# Fitting a minibinder to a Pararhizobium response regulator

A surface that mixes hydrocarbon with negative charge poses a problem: a binder must cover the nonpolar groups without stripping the acidic ones of water and leaving them unpaired. The site studied here, on a response regulator from an unclassified Pararhizobium, was such a surface.

Target sequence, possibly one domain of the protein: MSALNTPATFQSVLVLEDNFLIALEAEYILTSLGVETVHIASTIDEAMVIVDQHGLDFALLDVQLGNDNSFAFAALLKERGIPFGFCSGYGDGVSAPAALGNVPKISKPFDQQSFANALESIRDGA

Starting minibinder, 63 residues: SRRERYRRVLKEIRRLLRDLAAALGPDYTPFGEKSSEDGDEYIDIYLRSRDGTQVLVNRMRIN

Predicted structure:
């Protein structure tokens, strides 16, 4: 074993968020926490392309995507063994289906500590 | 660096939105779209009303 300390970090992460202001902030925070590559998708169709083309360590999913939600996509990620967490705004009023399990949630507006807590939760559950 | 550029851009965006919130009230929500032009990347910043109508209010380079 080398004496080099290599902390466990996520290398490749998906952010599904249709508001690029929010996606940019999420990318900034994730890279500050050591994530090597952040893929941003503004639609589920774009997110599916990313899932099919890249190995993902986890995904952060906005609950509301225009007139739809991300729950069906989250179920697909669960089937593929890709960990994920939800990001929701105040007063969304939408609860994740129980079949998705105990999934980390980040409230908007978010900050670096909220992301760090969510990443730590995902790593501990893996 | 990309991280430092994003930090600076995010600070400028927050200042803009604070000033606009004071002037415009709750009927508008800031919304960003990524765009590319001649190899440069931008965020286009809109104010979006509840019916989805939006008006471009700023554009910032992000790379």
């Amino acid at each position: 074993m080398s004496a080099l300390n290599t902390p466990a970090t996520f290398q490749s992460v998906l952010v599904l968020e249709d508001n690029f202001l929010i996606a940019l902030e999420a990318e900034y925070i994730l890279t500050s926490l050591g994530v090597e590559t952040v893929h941003i998708a503004s639609t589920i169709d774009e997110a599916m392309v990313i899932v099919d083309q890249h190995g993902l360590d986890f995904a952060l999913l906005d609950v509301q995507l225009g007139n739809d939600n991300s729950f069906a996509f989250a179920a697909l990620l669960k089937e593929r063994g890709i960990p994920f967490g939800f990001c929701s705004g105040y007063g969304d009023g939408v609860s994740a289906p129980a079949a998705l399990g105990n999934v980390p949630k980040i409230s908007k507006p978010f900050d670096q500590q909220s992301f760090a807590n969510a990443l730590e939760s995902i790593r501990d559950g893996a | 660096s990309r991280r430092e550029r994003y930090r600076r851009v995010l600070k400028e965006i927050r200042r803009l939105l604070r000033d606009l919130a004071a002037a415009l009230g709750p009927d508008y929500t800031p919304f960003g779209e990524k765009s590319s032009e001649d190899g440069d990347e931008y965020i286009d910043i809109y104010l979006r009303s509840r019916d989805g109508t939006q008006v471009l209010v700023n554009r910032m380079r992000i790379n």

A target helix presented nonpolar Phe20, Leu21, Leu24 and Tyr28 alongside acidic Glu25 and Glu27, with Asp18 and Asn19 in the preceding loop. The binder laid its first helix against this surface and hydrogen-bonded to target Asn19 and Phe20 through the backbone of its first strand.

All structures and binding outcomes below came from computation, and none was measured. Each mutant was made from the current lead, the best binder up to that point, and compared with it.

## p.Tyr6Arg

The substitution p.Tyr6Arg increased predicted affinity. Tyr6, in the binder's first helix, had rested against target Leu24 and Glu27. Arginine kept the Leu24 contact and formed a salt bridge with Glu27, while binder Ile43 also reached Leu24. A hydrocarbon stem with a positive tip probably suited this boundary between nonpolar and acidic surface. The mutant became the current lead.

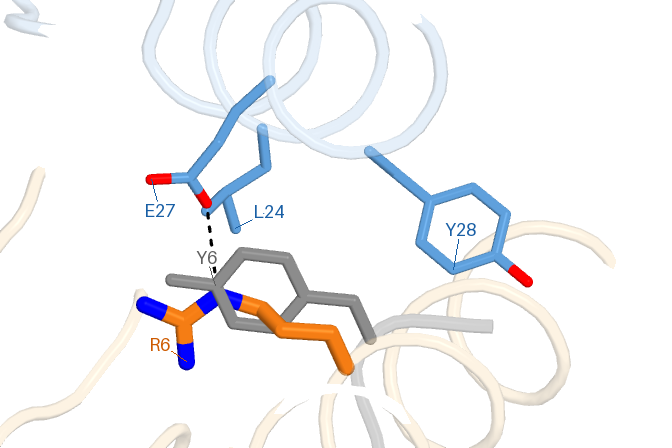
Close-up of p.Tyr6Arg with target Leu24, Glu27 and Tyr28, showing the old side chain in gray, the new one in orange and target residues in blue. Each close-up shows one of several predicted models, with close polar atoms joined by dashes; only those that persist from model to model count as bonds in the text.

## p.Arg3Glu

Predicted affinity decreased with p.Arg3Glu. Near the start of the binder's helix, Arg3 had lain against target Tyr28 and Ser32 and hydrogen-bonded to Thr31. Glutamate only grazed Thr31, and binder Ile43 lost touch with Leu24. Shorter reach and a negative charge facing an acidic target may both have hurt, and Arg3 stayed.

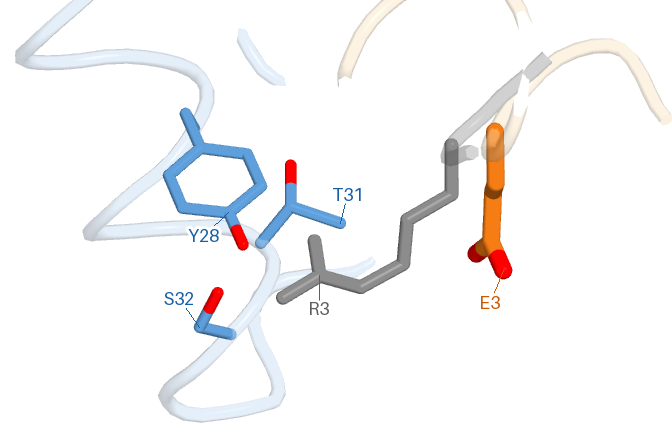
Close-up of p.Arg3Glu with target Tyr28, Thr31 and Ser32.

## p.Arg6Asn, p.Pro30Met and p.Ile45Leu

Together, p.Arg6Asn, p.Pro30Met and p.Ile45Leu decreased predicted affinity sharply, and the mutant could not be placed reliably on the target. In the lead, Arg6 paired with target Glu27, the backbone of Pro30 bonded to Asn19, and Ile45 in the second strand touched Leu21. Three separate footholds had changed, so no single substitution could be blamed.

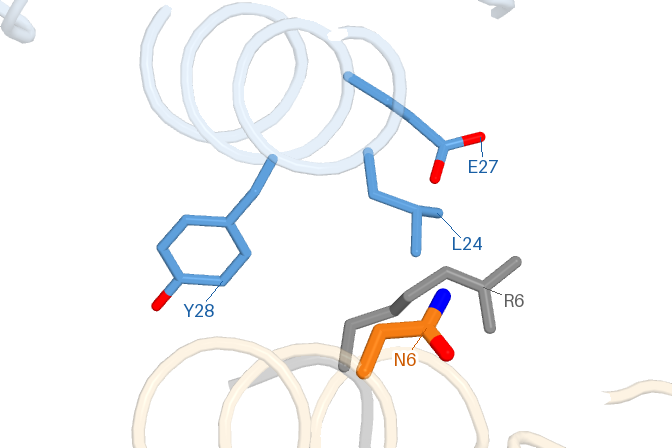
Close-up of p.Arg6Asn with target Leu24, Glu27 and Tyr28, the mutant laid onto the earlier design's pose.

## p.Phe31Ser

With p.Phe31Ser, predicted affinity fell. The phenyl ring, on the binder's first strand, had covered target Asp18 and Asn19, whereas serine merely brushed Asn19 and Leu21. The neighboring backbone bond from binder Pro30 to Asn19 also vanished, suggesting that bulk here helped seat the strand. The lead kept Phe31.

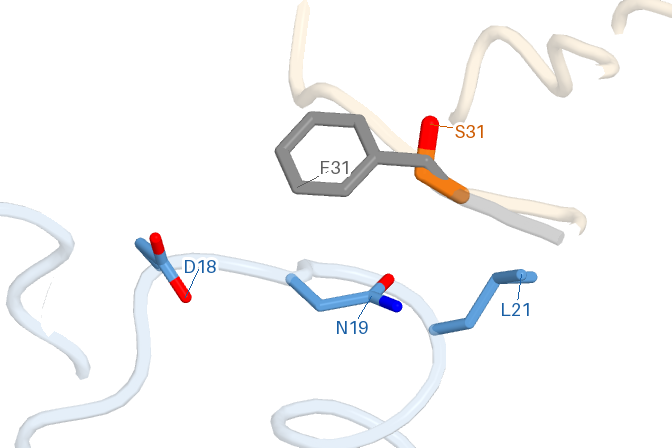
Close-up of p.Phe31Ser with target Asp18, Asn19 and Leu21.

## p.Arg3Leu, p.Arg6Val and p.Lys34Leu

Combining p.Arg3Leu, p.Arg6Val and p.Lys34Leu caused a large decrease in predicted affinity and left the binding mode uncertain. The new aliphatic side chains could not reproduce Arg3's hydrogen bond to target Thr31 or Arg6's salt bridge to Glu27, and Lys34 had been lying against target Phe20. Removing so much positive charge was a plausible cause, and the mutant was dropped.

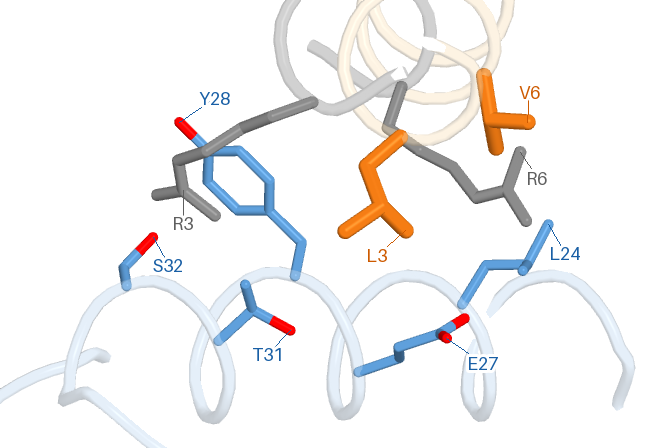
Close-up of p.Arg3Leu and p.Arg6Val with target Leu24, Glu27, Tyr28, Thr31 and Ser32.

## p.Arg7Phe

The substitution p.Arg7Phe left predicted affinity about the same. Arginine and phenylalanine both leaned from the binder's helix onto target Tyr28, so this contact apparently did not depend on charge. The lead was unchanged.

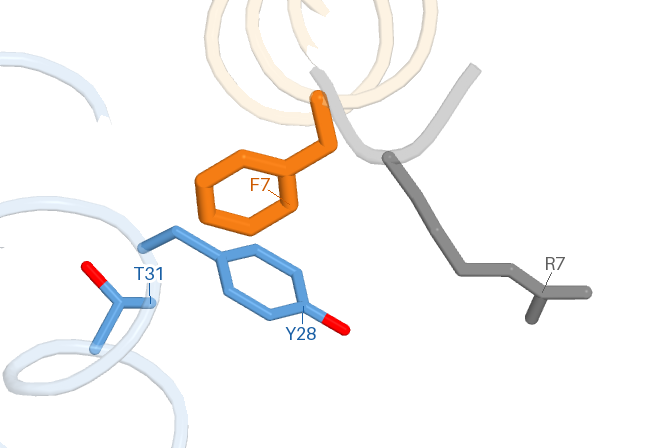
Close-up of p.Arg7Phe with target Tyr28 and Thr31.

## p.Arg6Ile, p.Arg7Tyr and p.Pro30Val

Predicted affinity dropped steeply with p.Arg6Ile, p.Arg7Tyr and p.Pro30Val. Ile6 made no lasting contact, giving up target Leu24 and Glu27. Tyr7 touched Glu25 as well as Tyr28, and Val30 preserved the backbone bond to Asn19.

The binder's helix appeared to shift: its Glu4 met target Tyr28, its Leu10 traded Glu25 and Tyr28 for Leu21, and its Ile13 left Leu21. The missing salt bridge may have contributed, although this mutant did not isolate it. None of the substitutions was kept.

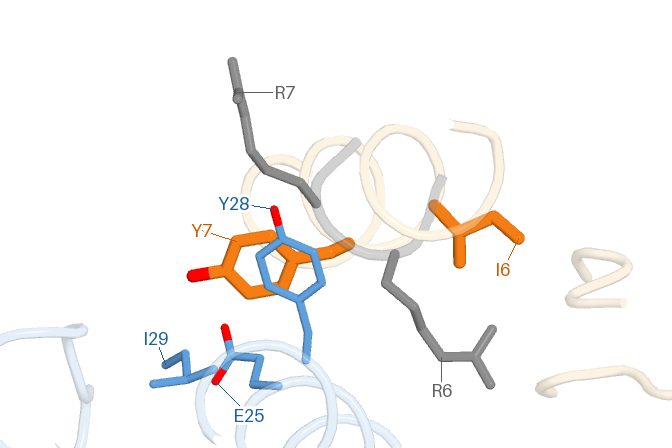
Close-up of p.Arg7Tyr and p.Arg6Ile with target Glu25, Tyr28 and Ile29, the old binder laid onto the new pose.

## p.Phe31Trp

Predicted affinity increased with p.Phe31Trp. Tryptophan lay against the same target residues as phenylalanine, Asp18 and Asn19. Its broader ring probably covered that loop more fully, in keeping with the loss seen with serine. This mutant, carrying Arg6 and Trp31, became the current lead.

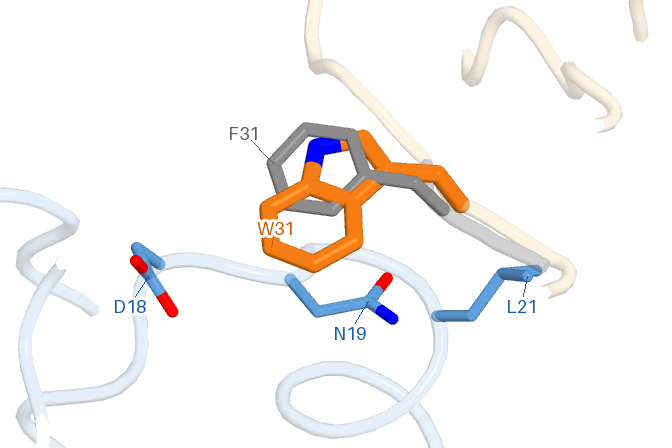
Close-up of p.Phe31Trp with target Asp18, Asn19 and Leu21.

## p.Arg7Met

No appreciable change in predicted affinity followed p.Arg7Met. Methionine took over arginine's contact with target Tyr28, again suggesting that various sizeable side chains could serve here. Arg7 remained in the lead.

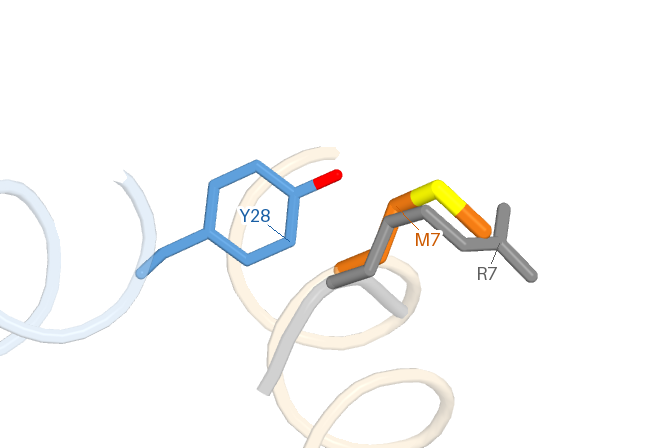
Close-up of p.Arg7Met with target Tyr28.

## p.Lys34Arg

With p.Lys34Arg, predicted affinity held roughly steady. This first-strand position still rested on target Phe20, and arginine added a hydrogen bond to the backbone of target Ile40. Such bonds often just replace bonds to water, which may explain the lack of gain. Lys34 was retained.

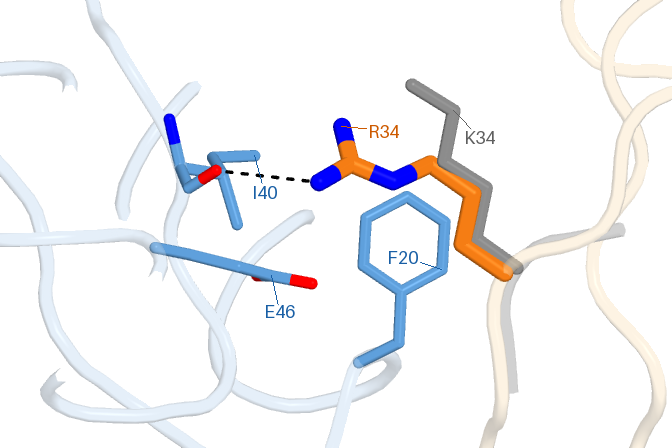
Close-up of p.Lys34Arg with target Phe20, Ile40 and Glu46.

## p.Trp31Tyr

The substitution p.Trp31Tyr decreased predicted affinity. Tyrosine stayed against target Asn19 but exchanged the packing on Asp18 for a hydrogen bond to its backbone. In this setting the bond apparently did not make up for the smaller ring, and the lead kept Trp31.

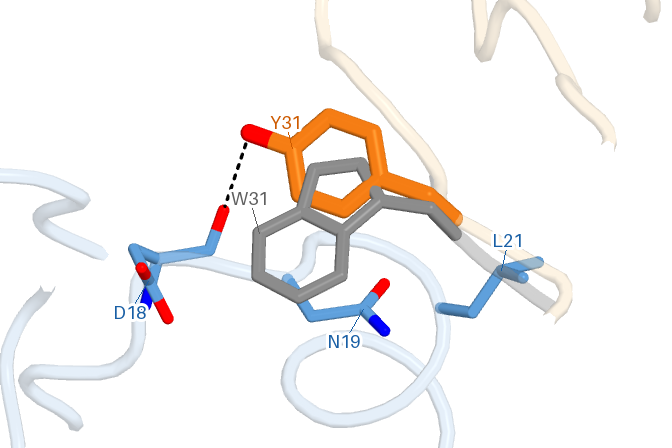
Close-up of p.Trp31Tyr with target Asp18, Asn19 and Leu21.

## p.Ala22Val

Predicted affinity was essentially unchanged by p.Ala22Val. Neither residue at this position in the binder's helix engaged the target consistently, so the extra hydrocarbon had little to act on. It was not carried forward.

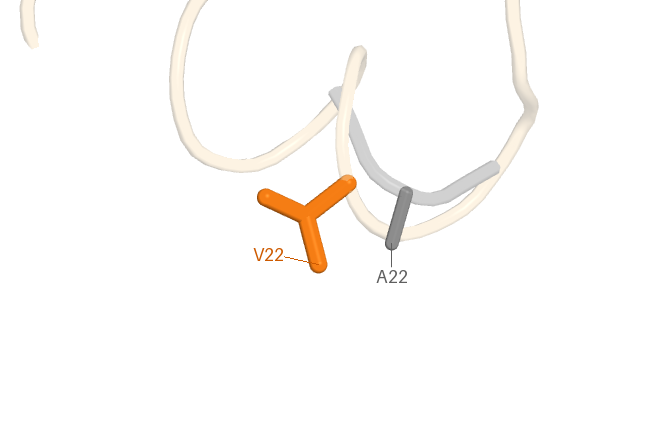
Close-up of p.Ala22Val, the old binder laid onto the new pose, with no target residue near enough to be drawn.

## p.Ile62Tyr

A decrease in predicted affinity followed p.Ile62Tyr. From the binder's terminal loop, isoleucine had touched target Phe20. Tyrosine reached both Phe20 and Leu24, while binder Arg6 lost Leu24. The larger, more polar side chain may have fitted this nonpolar patch poorly, though the contacts alone did not settle it. Ile62 stayed.

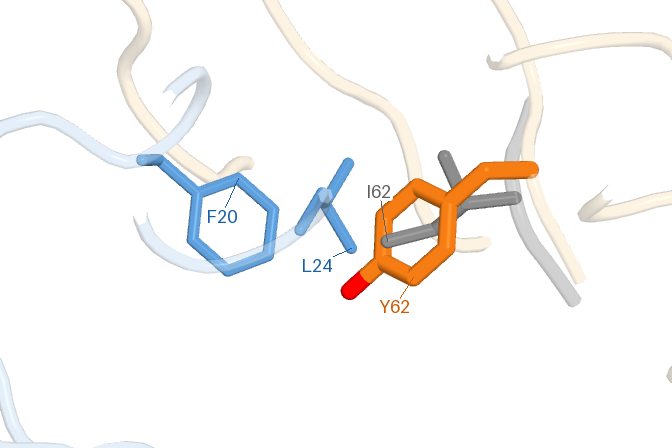
Close-up of p.Ile62Tyr with target Phe20 and Leu24.

## p.Ile13Val, p.Trp31Tyr and p.Lys34Phe

The set p.Ile13Val, p.Trp31Tyr and p.Lys34Phe greatly decreased predicted affinity, and no dependable complex emerged. It shortened the helix residue touching target Leu21, shrank the ring over Asp18 and Asn19, and put a rigid ring where lysine had met Phe20. Tyr31 had been unfavorable alone, but its share of this larger loss was unknown. The lead stood.

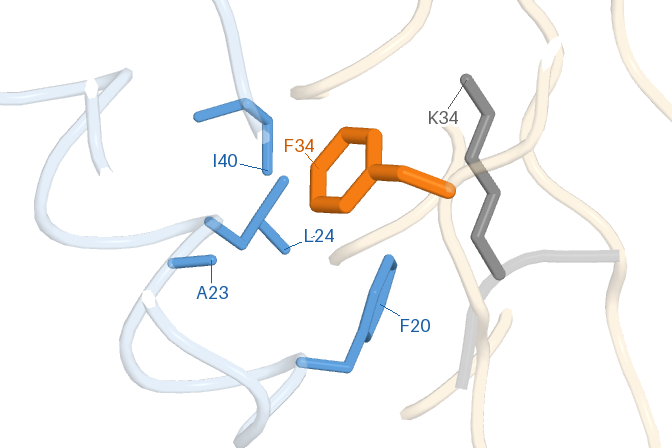
Close-up of p.Lys34Phe with target Phe20, Ala23, Leu24 and Ile40.

## p.Arg7Met, p.Trp31Tyr and p.Ile43Val

Together, p.Arg7Met, p.Trp31Tyr and p.Ile43Val increased predicted affinity. Met7 extended beyond target Tyr28 to Thr31 and Ser32. Tyr31 again bonded to the Asp18 backbone and lay against Asn19. In the second strand, Val43 kept isoleucine's contacts with target Phe20, Leu21 and Leu24.

Along the binder's helix, Arg3 left target Tyr28 and bonded to the Glu36 backbone, Lys11 reached Tyr28, Leu10 traded Glu25 for Glu27, and Arg6 released Leu24. The smaller valine may have let the helix settle differently, but it was never tested alone. Since Met7 alone had been neutral and Tyr31 unfavorable, the gain could be credited only to the combination. All three entered the current lead.

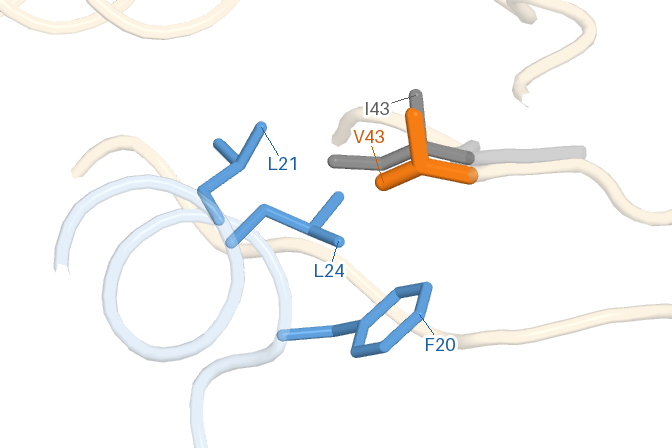
Close-up of p.Ile43Val with target Phe20, Leu21 and Leu24.

## p.Lys34Arg in the Met7, Tyr31, Val43 background

Here p.Lys34Arg made little difference to predicted affinity. Arginine kept the contact with target Phe20 and again bonded to the Ile40 backbone. Any benefit may have been offset elsewhere, as binder Arg14 lost its bond to the target's Phe110 backbone and binder Leu17 left target Ile22. Lys34 remained.

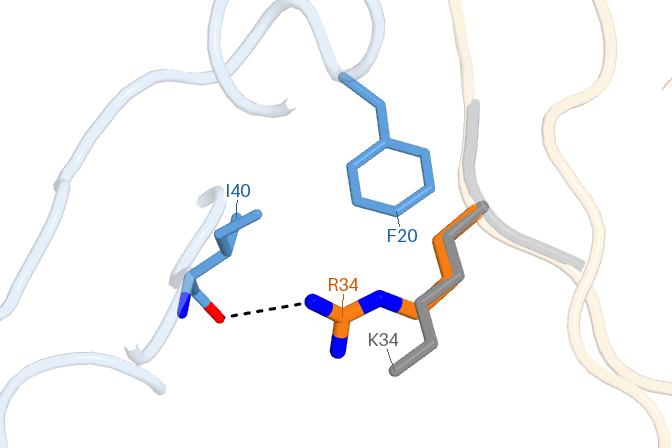
Close-up of p.Lys34Arg with target Phe20 and Ile40.

## The resulting design

The best design carried p.Tyr6Arg, p.Arg7Met, p.Phe31Tyr and p.Ile43Val. Its predicted affinity was far above that of the starting binder, and its interface was modelled with confidence.

Final sequence: SRRERRMRVLKEIRRLLRDLAAALGPDYTPYGEKSSEDGDEYVDIYLRSRDGTQVLVNRMRIN

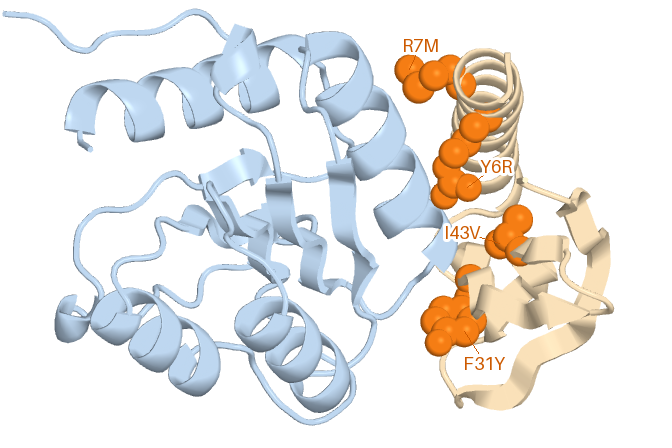
The whole final complex, with the target in pale blue, the binder in pale orange and side chains that differ from the start as orange spheres.

## What this target wants from a binder

The predictions favored a nonpolar center bordered by long, positive side chains. Binder Leu10, Ile13, Leu17, Val43, Ile45 and Ile62 covered the patch around target Phe20, Leu21 and Leu24. Binder Arg6 paired with target Glu27, Arg14 and Arg18 paired with Glu25, and Arg3 bonded to the Glu36 backbone. Several of these positions were never varied, so their roles rested on modelled contacts alone.

On the binder's strand, the predictions favored backbone bonds from Pro30 and Gly32 to the target's Asn19–Phe20 segment, with an aromatic ring at position 31. Tryptophan did best as a single substitution, while tyrosine succeeded alongside Met7 and Val43. Binder position 7 accepted arginine, phenylalanine or methionine against target Tyr28, and position 34 accepted lysine or arginine against Phe20.

The predictions argued against glutamate at binder position 3, serine at 31 and tyrosine at 62. Every mutant that replaced Arg6 fared far worse, though always with other substitutions present. Extra hydrogen bonds or contacts did not reliably raise predicted affinity, so each was best judged by what happened across the whole interface.